# Designing a minibinder against a Rhizobium KTSC domain-containing protein

The target, a KTSC domain-containing protein from Rhizobium: MALIGFKNTHNQEVYVNPAQILYVMPFEEGVTIVTFAVLGSAGQPHTIYVRGGIEQVRQRLGAKA

The starting binder: SLSPEERRELREYVREAKREAREIAREYGLSPEIREQMKEALAVLARKHRGDLEEAKRRIRRFLELARKWAKYGKLFLLNQ

Predicted complex (target, then binder):
């Protein structure tokens, strides 16, 4: 199980397990929303904002030929 | 920072943007969770750019354009439909 590294919008390194992602969606140029299958403190899916356009992020998360 | 008048205008703009996000979600059959994420993203954009009303509007409009485009063509992502 490989973790994929991103930088969030606060320049912190975050590592993502692709198997735990529920969906990704665009936020703005060069920033993508990643939403996980786990619940946050309010019972809502956990979400982070990562640097990278949605196509780049999608390719990195699905990096296999 | 925004004047009181500009803050009111931004709040109204965000409210209308959230209505459009609901319409996008309805049009493409997006889950309630995605609909709420779009609304949260709009609130984040407004806070992030609250120092410049026109920049905030541009960023909000850009988000809605991106969201609609990906809702229409982005079924290849890790979305569970």
């Amino acid at each position: 199980m490989a973790l994929i590294g991103f930088k969030n919008t606060h320049n912190q390194e975050v590592y993502v397990n692709p198997a735990q992602i529920l969906y990704v969606m665009p936020f703005e140029e060069g920033v993508t929303i990643v939403t996980f299958a786990v619940l946050g403190s309010a019972g809502q899916p956990h979400t982070i904002y990562v640097r990278g356009g949605i196509e780049q992020v999608r390719q990195r998360l699905g990096a296999k030929a | 920072s925004l004047s009181p008048e500009e803050r009111r205008e931004l709040r109204e703009y965000v409210r209308e943007a959230k209505r459009e996000a609901r319409e996008i979600a309805r049009e493409y059959g997006l889950s309630p969770e995605i609909r709420e994420q779009m609304k949260e993203a709009l609130a984040v954009l407004a806070r992030k750019h609250r120092g410049d009303l026109e920049e905030a509007k541009r960023r909000i409009r850009r988000f809605l354009e991106l969201a609609r485009k990906w809702a229409k063509y982005g079924k290849l992502f890790l979305l569970n439909q």

All structures and outcomes here are computed predictions, untested by experiment.

## The binder's C-terminal loop

Consider p.Lys75Leu, at a loop residue with no stable target contact. Relative to the starting design, predicted affinity is lowered. The variant cannot be placed confidently on the target, and the contacts do not explain why.

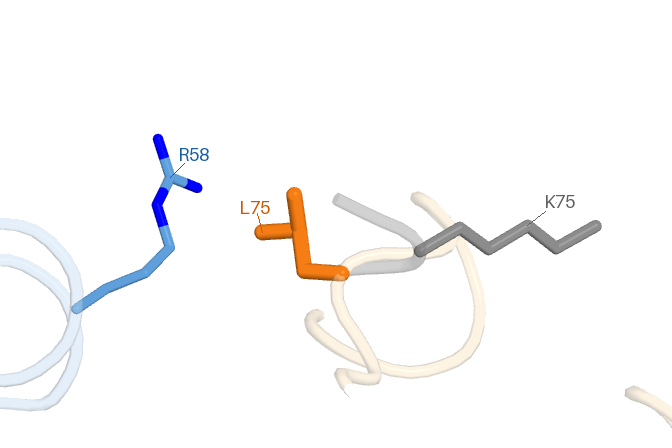
p.Lys75Leu overlaid on the earlier pose, with the old side chain gray, the new one orange and target Arg58 blue. The close-ups each come from a single predicted structure, whose polar contacts are dashed; only those that persist from model to model count as bonds in the text.

Next comes p.Phe77Tyr, whose original ring lies against target Ile54 and Arg58. This variant is predicted to bind less avidly than the starting design. No reliable pose emerges; perhaps the added hydroxyl is awkward in a largely nonpolar contact.

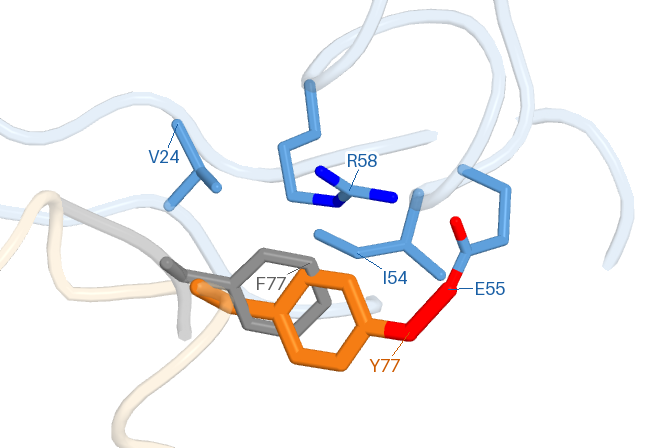
p.Phe77Tyr with target Val24, Ile54, Glu55 and Arg58.

The following trial combines p.Ala67Met, p.Leu76Ala and p.Leu78Phe. Binder Ala67, in helix 3, grazes target Pro26, while in the loop Leu76 brushes target Arg58 and Leu78 skims target Leu22 and Tyr23. The variant gains a great deal of predicted affinity and becomes the current lead, carrying all three replacements forward.

Met67 rests on target Met25 and Pro26, the Ala76 backbone hydrogen-bonds to target Arg58, and Phe78 makes only light contact. Binder Phe63, Trp70 and Phe77 also reach target Pro26, Glu55 and Met25, respectively. Fuller coverage of the nonpolar strand is a plausible reason, though no replacement can be credited alone.

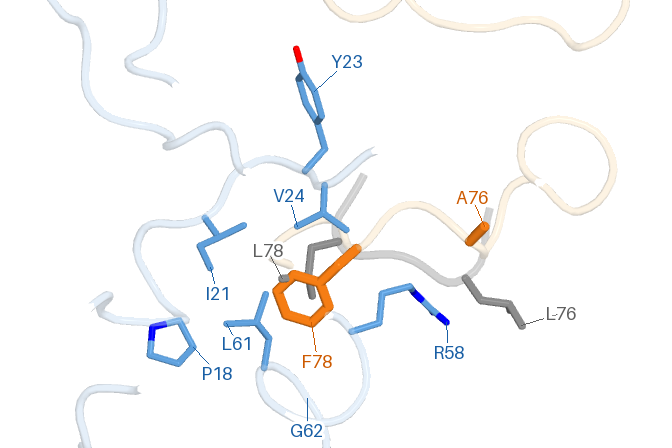
p.Leu78Phe and p.Leu76Ala with target Ile21, Tyr23, Val24, Arg58 and Leu61.

## Around the target's Met25–Glu29 stretch

Consider p.Leu45Tyr, p.Arg62Met and p.Leu66Asp together. Binder Leu45 leans on target Phe27, Arg62 pairs with target Glu29, and Leu66 covers target Pro26 and Glu28. Predicted affinity falls far below the current lead's, and the pose becomes uncertain. Removing a positive charge and adding a negative one beside two glutamates is probably unfavorable, although the bulkier tyrosine may contribute.

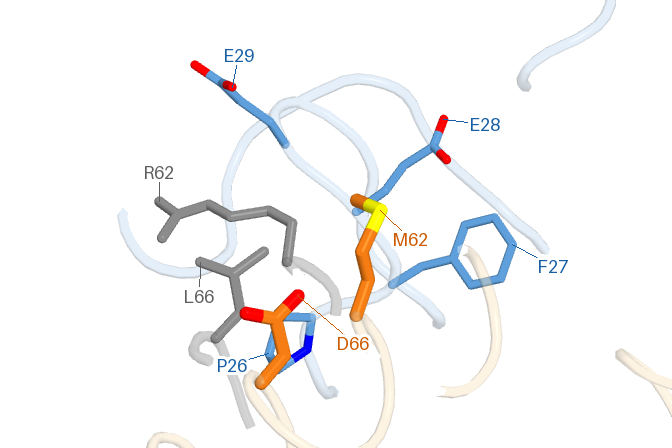
p.Leu66Asp and p.Arg62Met with target Pro26, Phe27, Glu28 and Glu29.

The p.Phe77Tyr replacement returns in the current lead, where the ring lies across target Val24, Met25 and Pro26. This variant is expected to bind much less avidly. Tyr77 sits against target Arg58 instead, and the Ala76 backbone hydrogen bond disappears. The hydroxyl seems to turn the ring away from the hydrophobic strand.

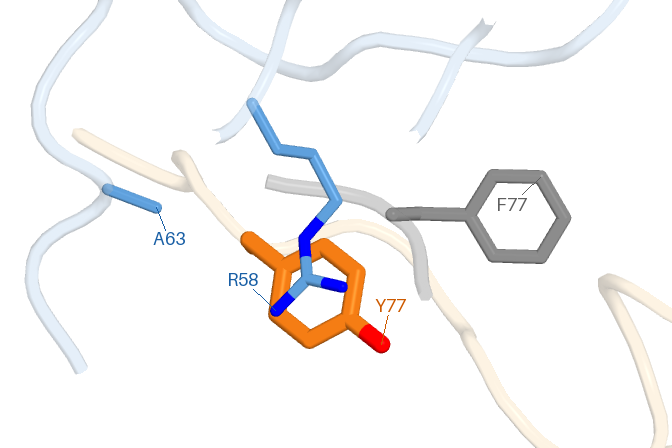
p.Phe77Tyr, with the old binder overlaid on the new pose, beside target Arg58 and Ala63.

Now take p.Glu33Leu, p.Phe63Met and p.Leu66Glu. Binder Glu33 just reaches target Tyr23, Phe63 spans target Met25, Pro26 and Phe27, and Leu66 meets target Pro26 and Glu28. The variant loses predicted affinity heavily. Leu33 finds target Pro45, but Met63 retains only Phe27 and Glu66 only Pro26, while binder Gln37 and Ala41 lose packing. Thinner coverage and charge repulsion could both matter.

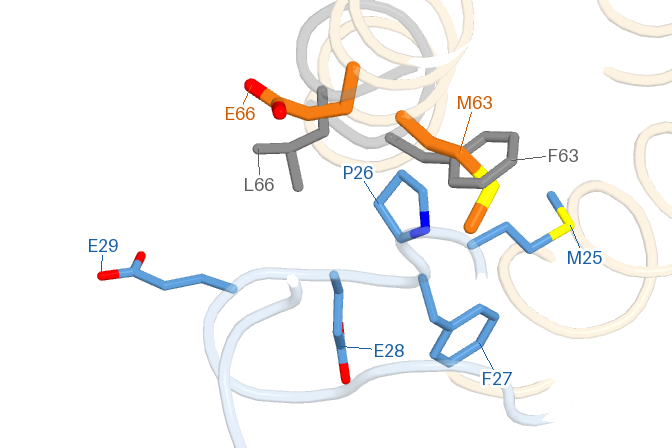
p.Phe63Met and p.Leu66Glu with target residues Met25 through Glu29.

Consider p.Trp70Ile, where the indole bridges target Pro26 and the helical target residues Ile54 and Glu55. Relative to the current lead, predicted affinity is sharply lowered, with no dependable pose. Isoleucine is hydrophobic too, but presumably too short to link strand and helix.

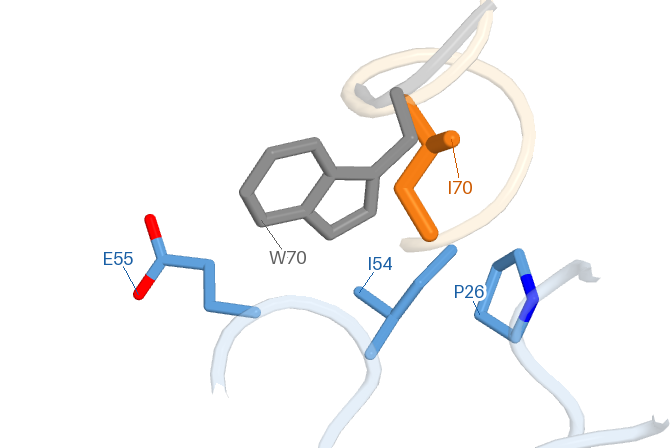
p.Trp70Ile overlaid on the earlier pose, with target Pro26, Ile54 and Glu55.

With p.Leu66His, the leucine over target Pro26 and Glu28 is replaced on its own. This variant is predicted to bind far less avidly than the current lead, and its placement is unresolved. Like the acidic residues tried here in combinations, histidine is polar, which suggests that covering the proline ring calls for a nonpolar side chain.

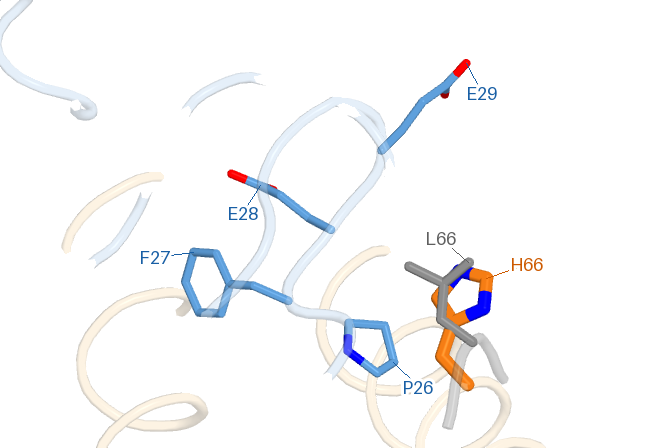
p.Leu66His with target Pro26, Phe27, Glu28 and Glu29.

## Helix 2 and the edges of the interface

The next trial brings together p.Gln37Ile, p.Met67Ile and p.Phe78Trp. Binder Gln37 touches target Met25 and Ile33 and hydrogen-bonds to target Thr47. Met67 lies on target Met25 and Pro26, and Phe78 grazes target Leu22, Tyr23 and Arg58. The variant roughly keeps its predicted affinity and is not carried forward.

Ile37 trades the hydrogen bond for wider packing, Ile67 keeps the methionine's partners, and Trp78 settles on target Tyr23. However, binder Phe63 lets go of target Met25 and Pro26, and Trp70 shifts from target Ile54 toward the strand. Gains and losses may simply cancel.

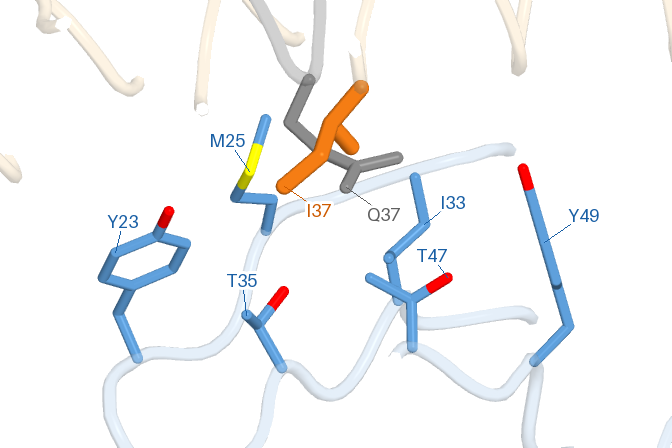
p.Gln37Ile with target Tyr23, Met25, Ile33 and Thr47.

Consider p.Met38Ile, at a helix 2 residue that only brushes target Met25. Relative to the current lead, predicted affinity is lowered. Ile38 actually packs more closely on that methionine, so the contacts give no explanation. A β-branched side chain may fit the binder's own helix less well.

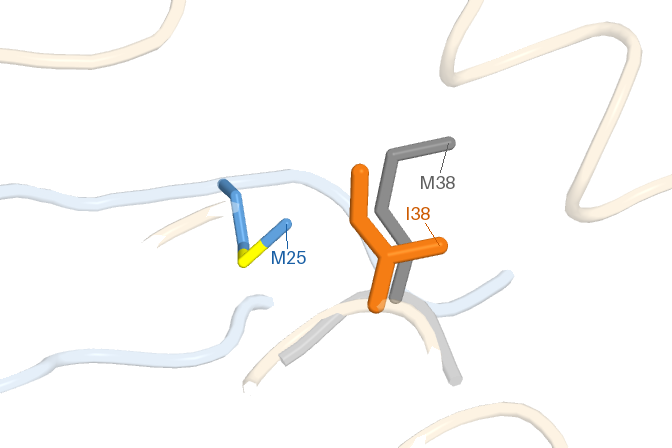
p.Met38Ile with target Met25.

In p.Leu79Phe, the original loop leucine has no consistent partner on the target. This variant is expected to bind about as well as the current lead, which stays in place. Phe79 reaches a nonpolar patch of target Pro18, Ile21, Leu61 and Ala63, yet this extra contact at the periphery apparently adds little.

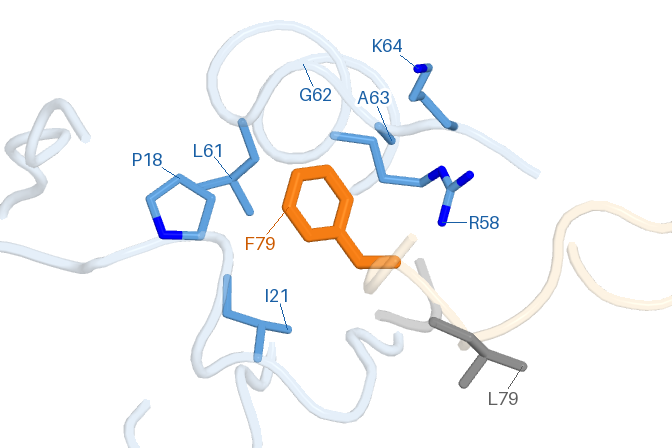
p.Leu79Phe with target Pro18, Ile21, Leu61 and Ala63.

Then come p.Lys48Arg, p.Arg59Val and p.Phe78Gln. Binder Lys48 and Arg59 both form salt bridges with target Glu28, while Phe78 lightly touches target Leu22, Tyr23 and Arg58. The variant loses much of its predicted affinity. Arg48 preserves its bridge, but Val59 makes no lasting contact, Gln78 only skims target Arg58, and binder Trp70 leaves the target helix. The missing ion pair and the missing ring are both plausible causes.

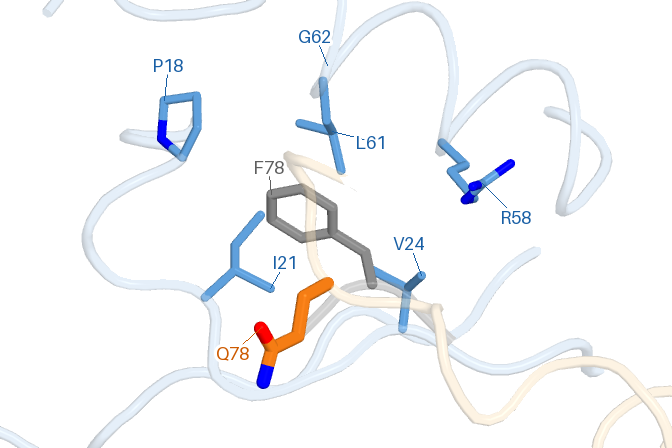
p.Phe78Gln with target Ile21, Val24, Arg58 and Leu61.

Consider p.Gln37Gly, at the glutamine that contacts target Met25 and Ile33 and hydrogen-bonds to target Thr47. Predicted affinity is raised, and this variant becomes the current lead. Gly37 makes only glancing contact with target Tyr23 and Met25, while binder Glu33 now rests on target Leu22. Glycine usually destabilizes a helix, but here the lack of a side chain may let helix 2 seat better against the sheet.

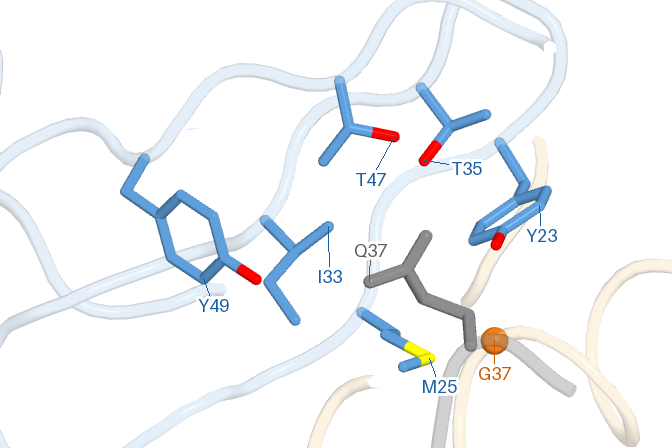
p.Gln37Gly with target Tyr23, Met25, Ile33 and Thr47.

## The loop and helix 3 against the target strand

The next combination is p.Lys39Glu, p.Lys75Leu and p.Leu79Ile. In the current lead, Lys39 has no regular target contact, the Lys75 backbone hydrogen-bonds to target Arg58, and Leu79 now lies on target Ile21 and Leu61. This variant is predicted to bind much less avidly.

Glu39 stays out of contact and Ile79 keeps the leucine's partners, but Leu75 loses the hydrogen bond. Since p.Lys75Leu was also unfavorable alone, it may disturb the loop's shape, though the charge reversal at binder position 39 could matter too.

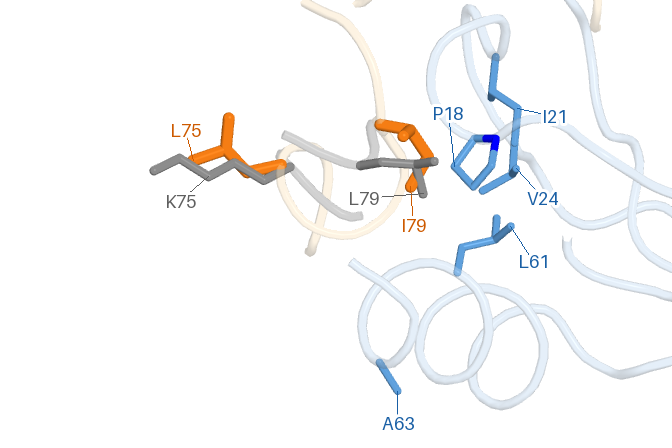
p.Leu79Ile and p.Lys75Leu with target Pro18, Ile21, Val24, Leu61 and Ala63.

Now p.Phe77Tyr is tried in this lead, where Phe77 touches target Val24, Met25, Pro26 and Ile54 and shares a main-chain hydrogen bond with Val24. The variant loses predicted affinity. Tyr77 hydrogen-bonds to target Glu55 and lies against target Ile54 and Arg58, giving up the strand. As before, the hydroxyl seems to prefer polar surroundings, and its new bond evidently does not compensate.

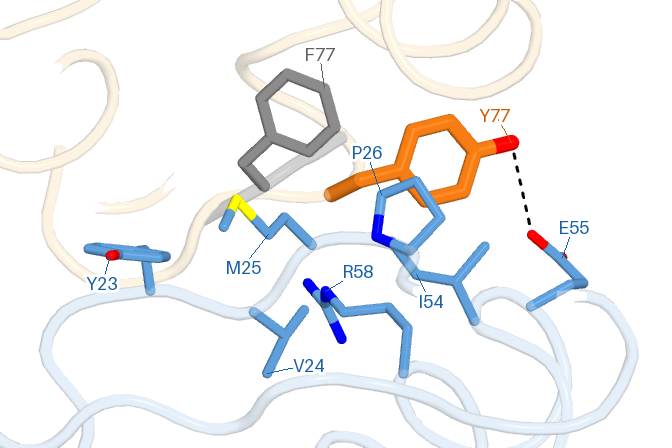
p.Phe77Tyr with target Val24, Met25, Pro26, Ile54, Glu55 and Arg58.

Consider p.Phe63Met alone, replacing the ring that spans target Met25, Pro26 and Phe27. Relative to the current lead, predicted affinity is greatly lowered. Met63 holds only target Phe27, and binder Met67 loses target Met25 and Pro26, although Trp70 moves onto them. A broad, rigid ring probably both covers this patch and supports its neighbors.

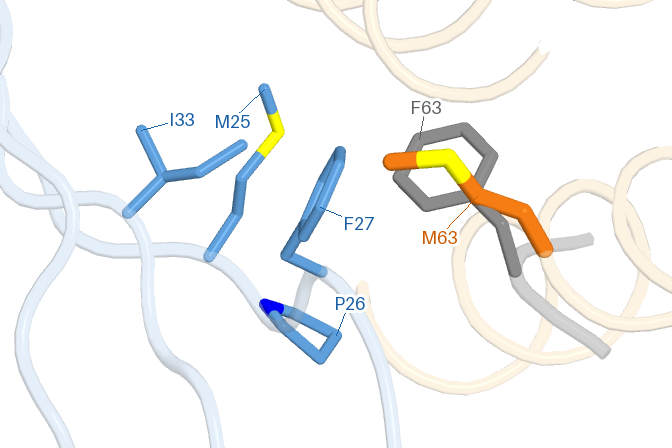
p.Phe63Met with target Met25, Pro26, Phe27 and Ile33.

## The whole interface

The best design carries p.Gln37Gly, p.Ala67Met, p.Leu76Ala and p.Leu78Phe. It is predicted to bind far better than the starting design, with a confidently modelled interface.

Its sequence is: SLSPEERRELREYVREAKREAREIAREYGLSPEIREGMKEALAVLARKHRGDLEEAKRRIRRFLELMRKWAKYGKAFFLNQ

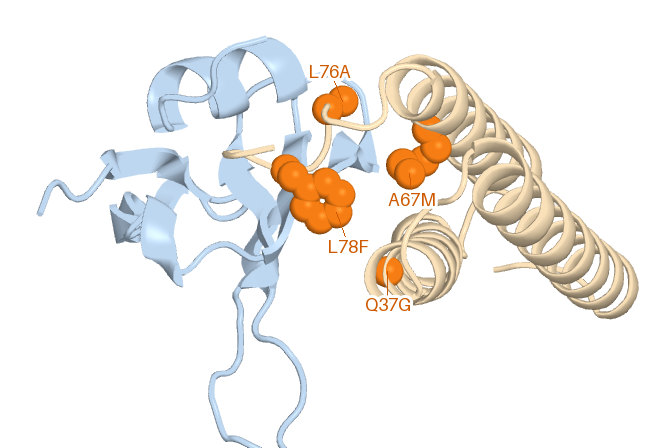
The final complex, with the target pale blue, the binder pale orange and side chains that differ from the start as orange spheres.

The predictions favor a binder that covers the target's Val24–Phe27 strand with hydrophobic side chains. Binder Phe63, Leu66, Met67 and Phe77 form the center, with Trp70 reaching the target helix at Ile54 and Glu55. From helix 2, Ala41, Val44 and Leu45 surround target Phe27, Met38 meets target Met25, and glycine is preferred to glutamine at position 37.

At one edge, the favored design answers target Glu28 with Lys48 and Arg59, and target Glu29 with Arg62. At the other, its loop backbone hydrogen-bonds to target Val24 and Arg58, while Phe78 lies on target Tyr23 and Leu79 on target Ile21 and Leu61.

The predictions argue against smaller or nonaromatic residues at binder positions 63 and 70, polar ones at 66, tyrosine at 77, leucine at 75 and isoleucine at 38. Removing the arginines also looks unfavorable, though that was tried only in combinations. Extra contact alone does not reliably improve predicted binding.